Interviewer: How does a binder grip a surface where oily side chains lie among charged ones and exposed backbone? That is the problem posed by this bacterial ParE-like toxin domain-containing protein.

The target sequence: MKIRRSASFFKDYKNLPAQIQIRADKQLLSLVENPKHPSLRIKKLRGTDIFEIRVTQGYRLTFKIEKEFLILRRIGTHDLLKQEGRR

The starting minibinder, 91 residues long: MSKAERDFNKLTSDAVKELEKLGDKYEKTKDEKAFLKSFEKLRKKVIRKLKKLAKKFKDDKGIKFVKKEGASFPPRLILRAKIFLNKRPEQ

Modelled complex:
């Protein structure tokens, strides 16, 4: 599975606290190597084709799958991601 | 915290900061070849320094932590670099 990222994800990621970036890196490596790992707590966002994983208690990461690509969309607080696509 | 752990934390923190600078430069220039050349230099330097650190501190109380985290750090650095380069492809 090949990873790609949106421009928004790149900006979101760079603005994270350093400790959250480290945890995000570990979760992303797990997503690529073992997507069934229970710590990911992967779920499909209701009414969408967007998936969410847990980074920490307060931080989430969203992605979608397009053909053979996993497209990283956003990363941020839970409230930020609830508003994904409403801008 | 042991000296091995302190040296490991500085090594990895410096590497992440250097990669962030490479990513910022790539966003300005869009020069993928320059980014890859600089990242490969960084990756080789990190591996070299991790080997030296493990040898220098083989008897340090923190060596178990350093070996475990040191094994996982280069793959994470590589993944982060790939994410910097890999914009969504046009269809």
């Amino acid at each position: 599975m090949k990873i790609r990222r949106s421009a928004s994800f790149f900006k979101d990621y760079k603005n994270l606290p350093a400790q959250i970036q480290i945890r995000a890196d570990k979760q992303l490596l797990s997503l690529v190597e073992n997507p069934k790992h229970p710590s990911l707590r992967i779920k499909k966002l209701r009414g969408t084709d967007i998936f969410e994983i847990r980074v920490t208690q307060g931080y989430r990461l969203t992605f979608k799958i397009e053909k053979e690509f996993l497209i990283l969309r956003r990363i941020g607080t839970h409230d930020l991601l609830k508003q994904e696509g409403r801008r | 915290m042991s000296k091995a752990e302190r040296d490991f934390n500085k090594l990895t923190s410096d590497a992440v900061k250097e990669l962030e600078k490479l990513g910022d430069k790539y966003e300005k220039t869009k020069d993928e070849k320059a980014f890859l050349k600089s990242f490969e230099k960084l990756r080789k330097k990190v591996i070299r320094k991790l080997k030296k650190l493990a040898k220098k501190f083989k008897d340090d109380k923190g060596i178990k932590f350093v070996k475990k985290e040191g094994a996982s750090f280069p793959p994470r650095l590589i993944l982060r670099a790939k994410i910097f380069l890999n914009k969504r492809p046009e269809q």

Designer: Mainly, it lays its third helix and the following loop across the target's helices and strands. Every structure and outcome here is a computed prediction, with nothing measured. Each mutant edits the baseline, meaning the best binder so far, and is compared with it.

Interviewer: If we swap in E27->M + F84->N, does the binder hold the target any differently?

Designer: Yes, its predicted hold is far weaker. In the baseline, both residues rest against target F10, and F84 also makes a backbone hydrogen bond to target R5. The mutant has no reliable placement, so I can't apportion the damage.

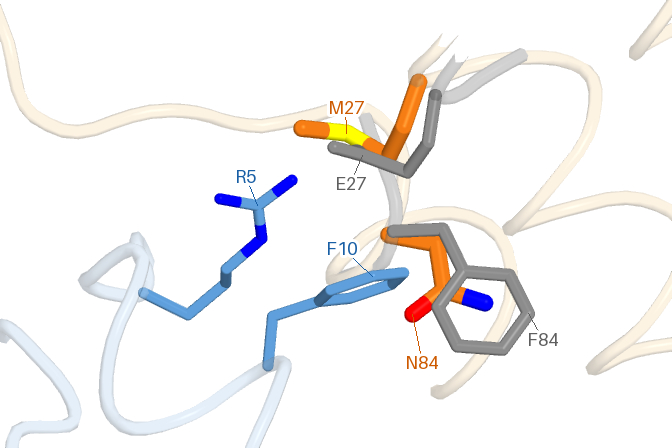
E27->M + F84->N near target R5 and F10, with old side chains gray, new ones orange and target residues blue. These views use one predicted model apiece and draw its polar contacts as dashes; the text counts only contacts that most of the models share.

Interviewer: Would you expect F84->G to loosen the hold?

Designer: No, the predicted hold is about the same. Glycine gives up target F10 and only grazes target R5. Binder D24 and E27 lose their contacts too, while binder I83 picks up target I3. The aromatic ring appears dispensable.

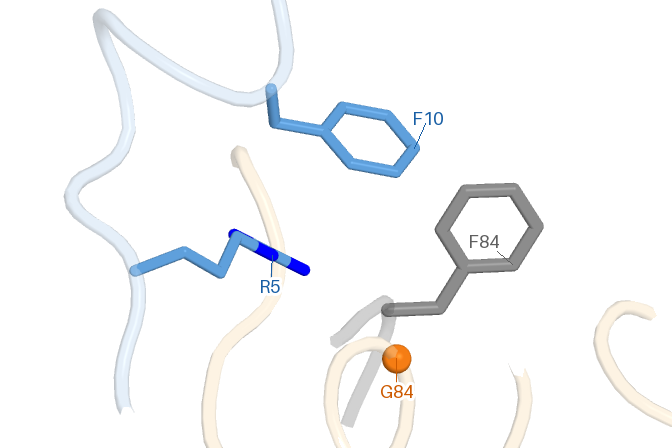
F84->G beside target R5 and F10.

Interviewer: Is R76->E expected to increase affinity?

Designer: No, a large decrease is expected. Binder R76, on the third helix, lies against target D25, K26 and L29. A glutamate might be repelled by D25, though there is no dependable mutant structure to confirm that.

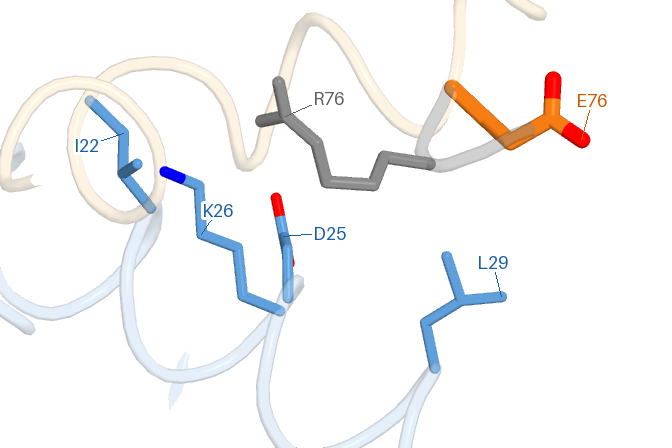
R76->E laid onto the baseline pose, with target I22, D25, K26 and L29.

Interviewer: Does R76->Y + R80->P change the hold?

Designer: Yes, the modelled hold is much poorer, with no clear docking. Besides replacing R76, this removes binder R80, which forms a salt bridge with target D25 and both hydrogen-bonds to and leans on target Y13. Proline may also distort the helix.

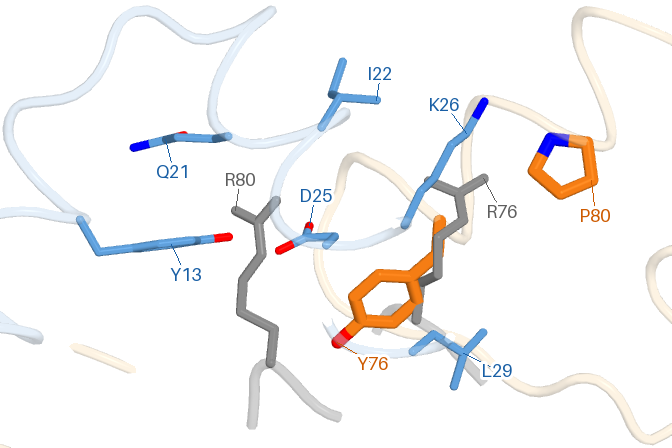
R76->Y + R80->P laid onto the baseline pose, with target Y13, Q21, I22, D25, K26 and L29.

Interviewer: Would R80->E + R88->S loosen it?

Designer: Yes, it is predicted to loosen greatly, leaving the placement uncertain. Position 80 would now offer an acid to acidic target D25. Serine in the loop cannot reproduce binder R88's salt bridge with target E66, so either edit could contribute.

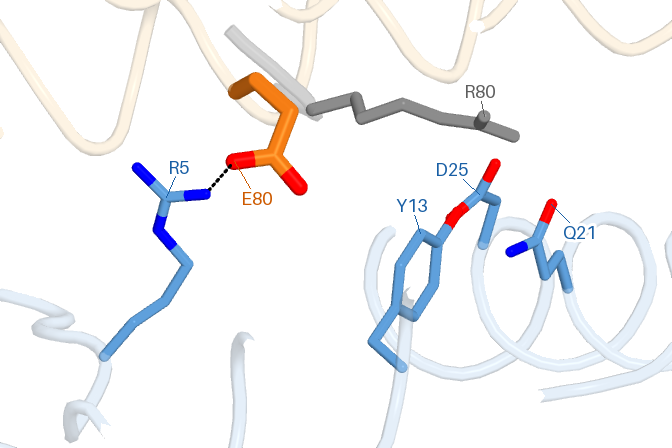
R80->E with target R5, Y13, Q21 and D25.

Interviewer: Should E27->Y + R80->I raise affinity?

Designer: No, a steep fall is expected, and no convincing complex forms. Isoleucine has neither a charge for target D25 nor a side-chain hydrogen bond for target Y13. The effect of tyrosine near target F10 can't be separated out.

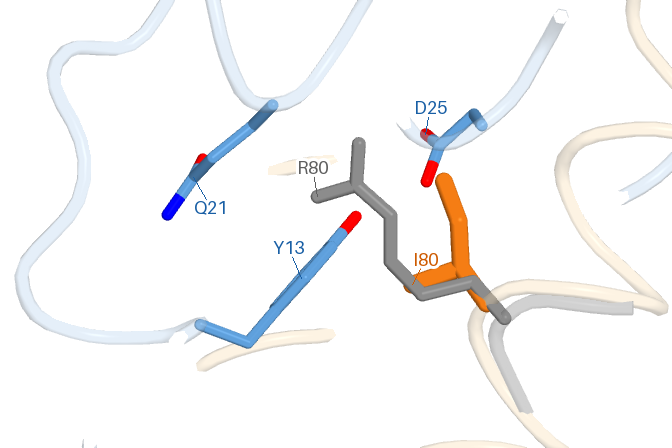
R80->I laid onto the baseline pose, with target Y13, Q21 and D25.

Interviewer: If we swap in R88->M alone, is the hold any different?

Designer: Not really; it is predicted to be much as before. Arginine pairs with target E66, touches target I71 and bonds backbone to backbone with target R5, but sits near positive target K64. Methionine rests on target R4 instead, and binder I83 gains target I3. Losses and gains may cancel. The start remains the baseline.

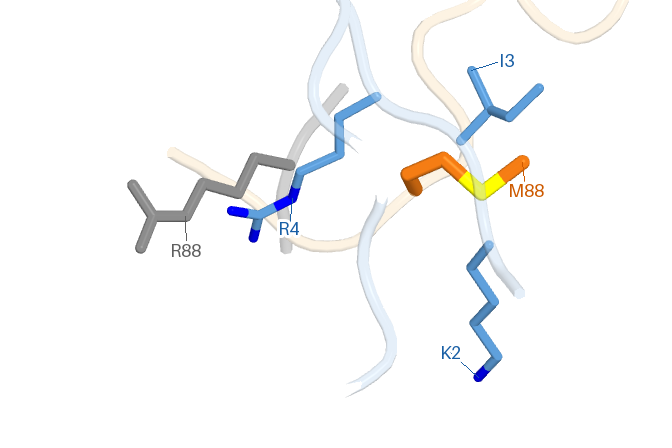
R88->M with target K2, I3 and R4, the old binder laid onto the new pose.

Interviewer: Would you expect E69->Y + F84->Q to loosen the hold?

Designer: Yes, it loosens sharply in the prediction, with no trustworthy pose. Binder E69 supplies a salt bridge to target K26 that tyrosine cannot make, and glutamine would put a polar group by target F10. This pair doesn't reveal which matters more.

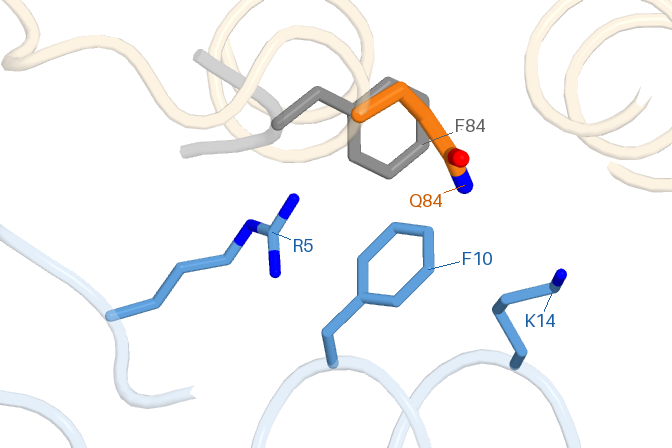
F84->Q with target R5, F10 and K14.

Interviewer: Is F84->I + R88->D expected to increase affinity?

Designer: Yes, a large increase is expected, and this becomes the baseline. Isoleucine keeps the backbone bond to target R5 and the contact with target F10. Aspartate keeps its own backbone pairing with R5 and touches target I71, shedding both the salt bridge to target E66 and the like charge near target K64. Binder R80 also settles against target D25. An acid may suit this largely basic patch, but neither edit can take sole credit.

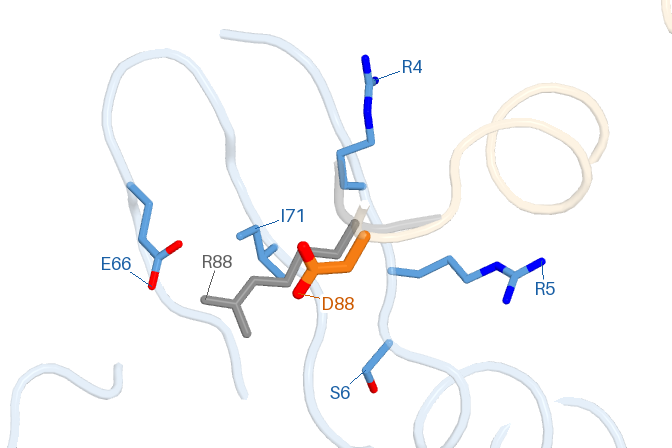
R88->D with target R4, R5, S6, E66 and I71.

Interviewer: With R80->N, does the binder hold on any differently?

Designer: Yes, it loses much of its predicted hold and finds no settled position. This edit isolates R80. Asparagine is polar, but short and neutral, so it probably cannot span target Y13 and D25 as arginine does.

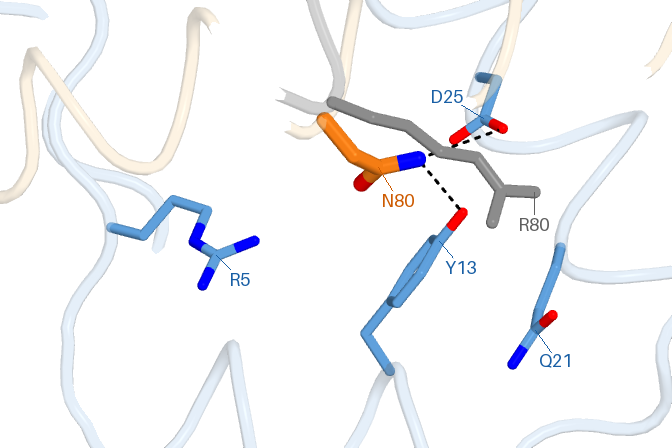
R80->N with target R5, Y13, Q21 and D25.

Interviewer: Would E69->Y by itself loosen things?

Designer: Yes, the computed hold is far looser. The salt bridge to target K26 disappears, and tyrosine finds no lasting partner. Binder P75 leaves target L29, and binder R76 trades K26 for target I22. New contacts from the first helix apparently don't compensate. This edit could also explain the earlier loss alongside F84->Q.

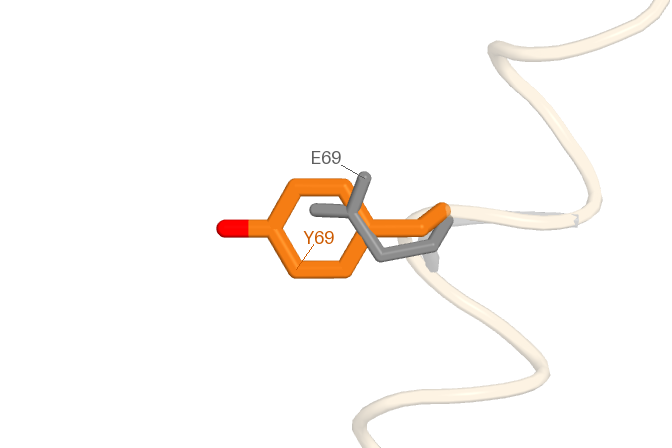
E69->Y, the old binder laid onto the new pose, with no target residue near enough to draw.

Interviewer: Is higher affinity expected from D24->E + I83->T?

Designer: No, much lower affinity is expected, with no reliable pose. Binder D24 only brushes target K14 in this baseline, whereas binder I83 nestles against target F10 and L72. Smaller, polar threonine plausibly suits that oily spot poorly, though the edits aren't separated.

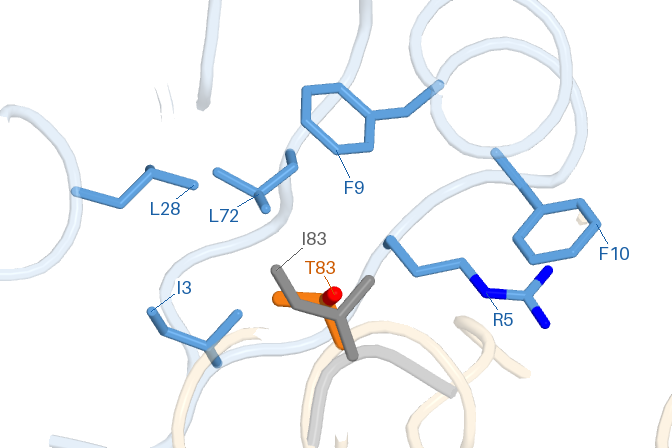
I83->T with target I3, R5, F9, F10, L28 and L72.

Interviewer: If we swap in I84->A + E90->G, does the hold change?

Designer: Not really; it is predicted to stay level, so the baseline stands. Alanine loses target F10 but retains the backbone bond to target R5. Glycine removes a negative charge near target E66. These effects might offset each other, although F84->G also suggests that position 84 needs little bulk.

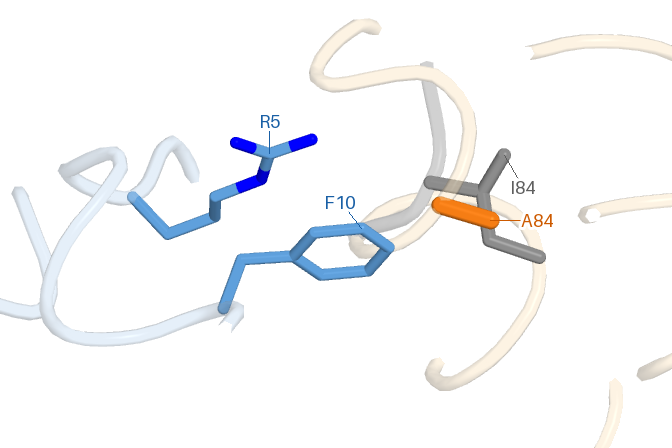
I84->A beside target R5 and F10.

Interviewer: Would you expect Q91->D to loosen the hold?

Designer: No, it tightens the predicted hold and is carried forward. Neither residue at the binder's very end makes a persistent target contact, so direct contacts don't explain the gain. Elsewhere, binder E27 returns to target F10, binder N86 rearranges its bonding with target R5, and binder K87 moves off R5.

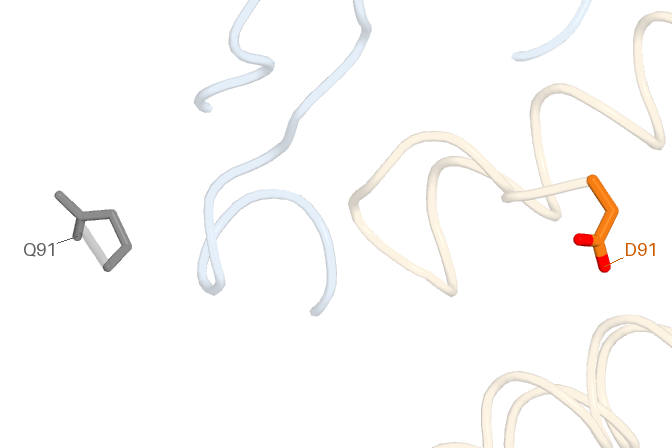
Q91->D, the old binder laid onto the new pose, with no target residue near enough to draw.

Interviewer: Is R80->F + I84->W expected to increase affinity?

Designer: No, a large decrease is expected, and the binder shifts. Phenylalanine still lies against target Y13 and D25, but without the hydrogen bond or salt bridge. Tryptophan spreads over target F9, F10 and Y13. I infer that the extra aromatic contact can't replace arginine's polar bonds, though tryptophan's bulk may also hurt.

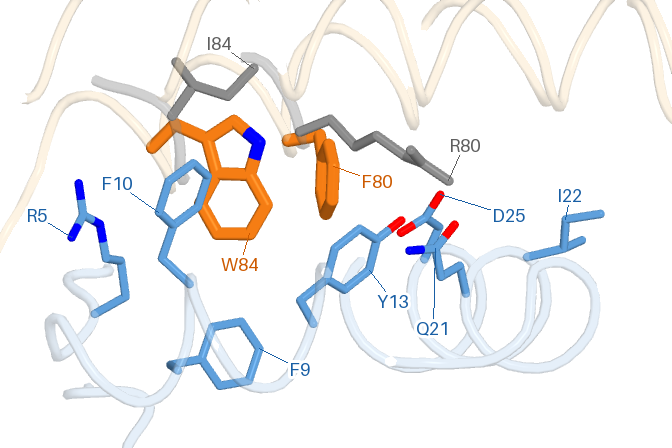
R80->F + I84->W with target R5, F9, F10, Y13, Q21, I22 and D25.

Interviewer: Does P75->I + E90->N make the binder hold on any differently?

Designer: Yes, it is predicted to hold on better, and both edits join the baseline. Isoleucine touches target L29 as proline does, and may favor a more regular helix. Asparagine skims target E66, where the baseline's glutamate has no stable contact. Binder L79 gains target D25, and binder N86 bonds to the backbones of target I3 and R5. The gain belongs to the pair.

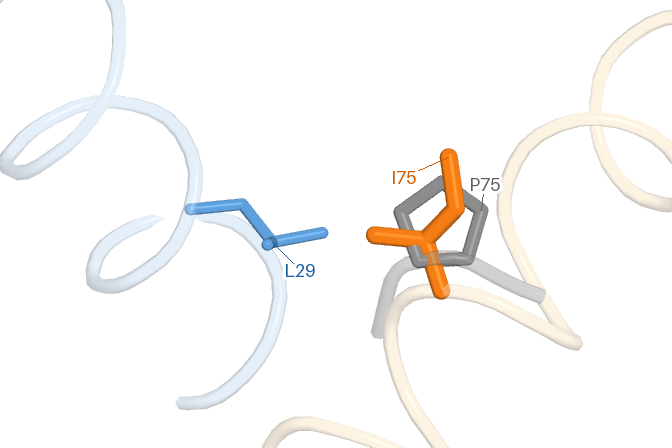
P75->I beside target L29.

Interviewer: Would R80->Y loosen the hold?

Designer: Yes, it is predicted to loosen severely, with no credible placement. Tyrosine can make hydrogen bonds, but lacks a positive charge for target D25, as does every other replacement at this position.

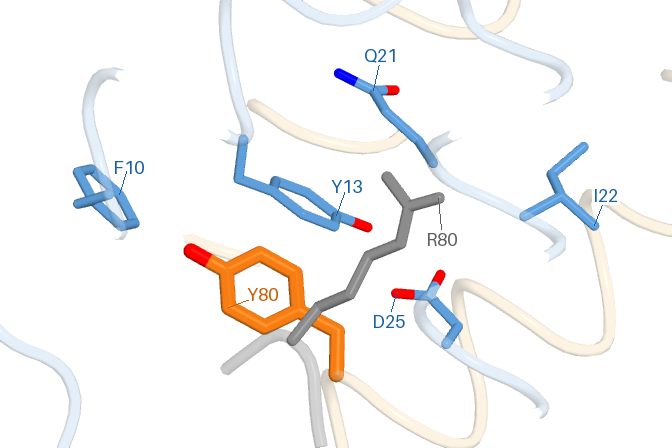
R80->Y with target F10, Y13, Q21, I22 and D25.

Interviewer: Which design comes out best overall?

Designer: The one carrying P75->I + F84->I + R88->D + E90->N + Q91->D. It has a confidently modelled interface and far better predicted binding than the start.

Its sequence: MSKAERDFNKLTSDAVKELEKLGDKYEKTKDEKAFLKSFEKLRKKVIRKLKKLAKKFKDDKGIKFVKKEGASFPIRLILRAKIILNKDPND

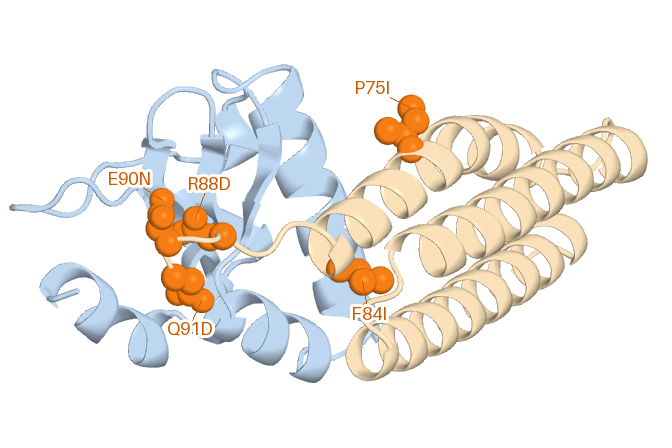
The whole final complex, target pale blue and binder pale orange, with side chains that differ from the start as orange spheres.

Interviewer: So what does this target want from a binder?

Designer: The predictions favor three charged residues on the third helix: glutamate at 69 for target K26, arginine at 76 across target D25, K26 and L29, and arginine at 80 for target D25 and Y13. A single edit at any of them can cost a great deal.

Around them, the favored binder side chains are hydrophobic: I75 and L79 on target L29, and I83 among target F9, F10 and L72, although none is tested alone. Position 84 carries isoleucine in the best design but tolerates small residues. In the loop, binder N86 and D88 pair with the backbone of target R5, and aspartate is preferred to glutamine at 91.

The predictions argue against neutralizing or reversing those helix charges, even in exchange for aromatic contact. More tentatively, since the evidence comes from paired edits, they also argue against polar side chains at 83 and 84.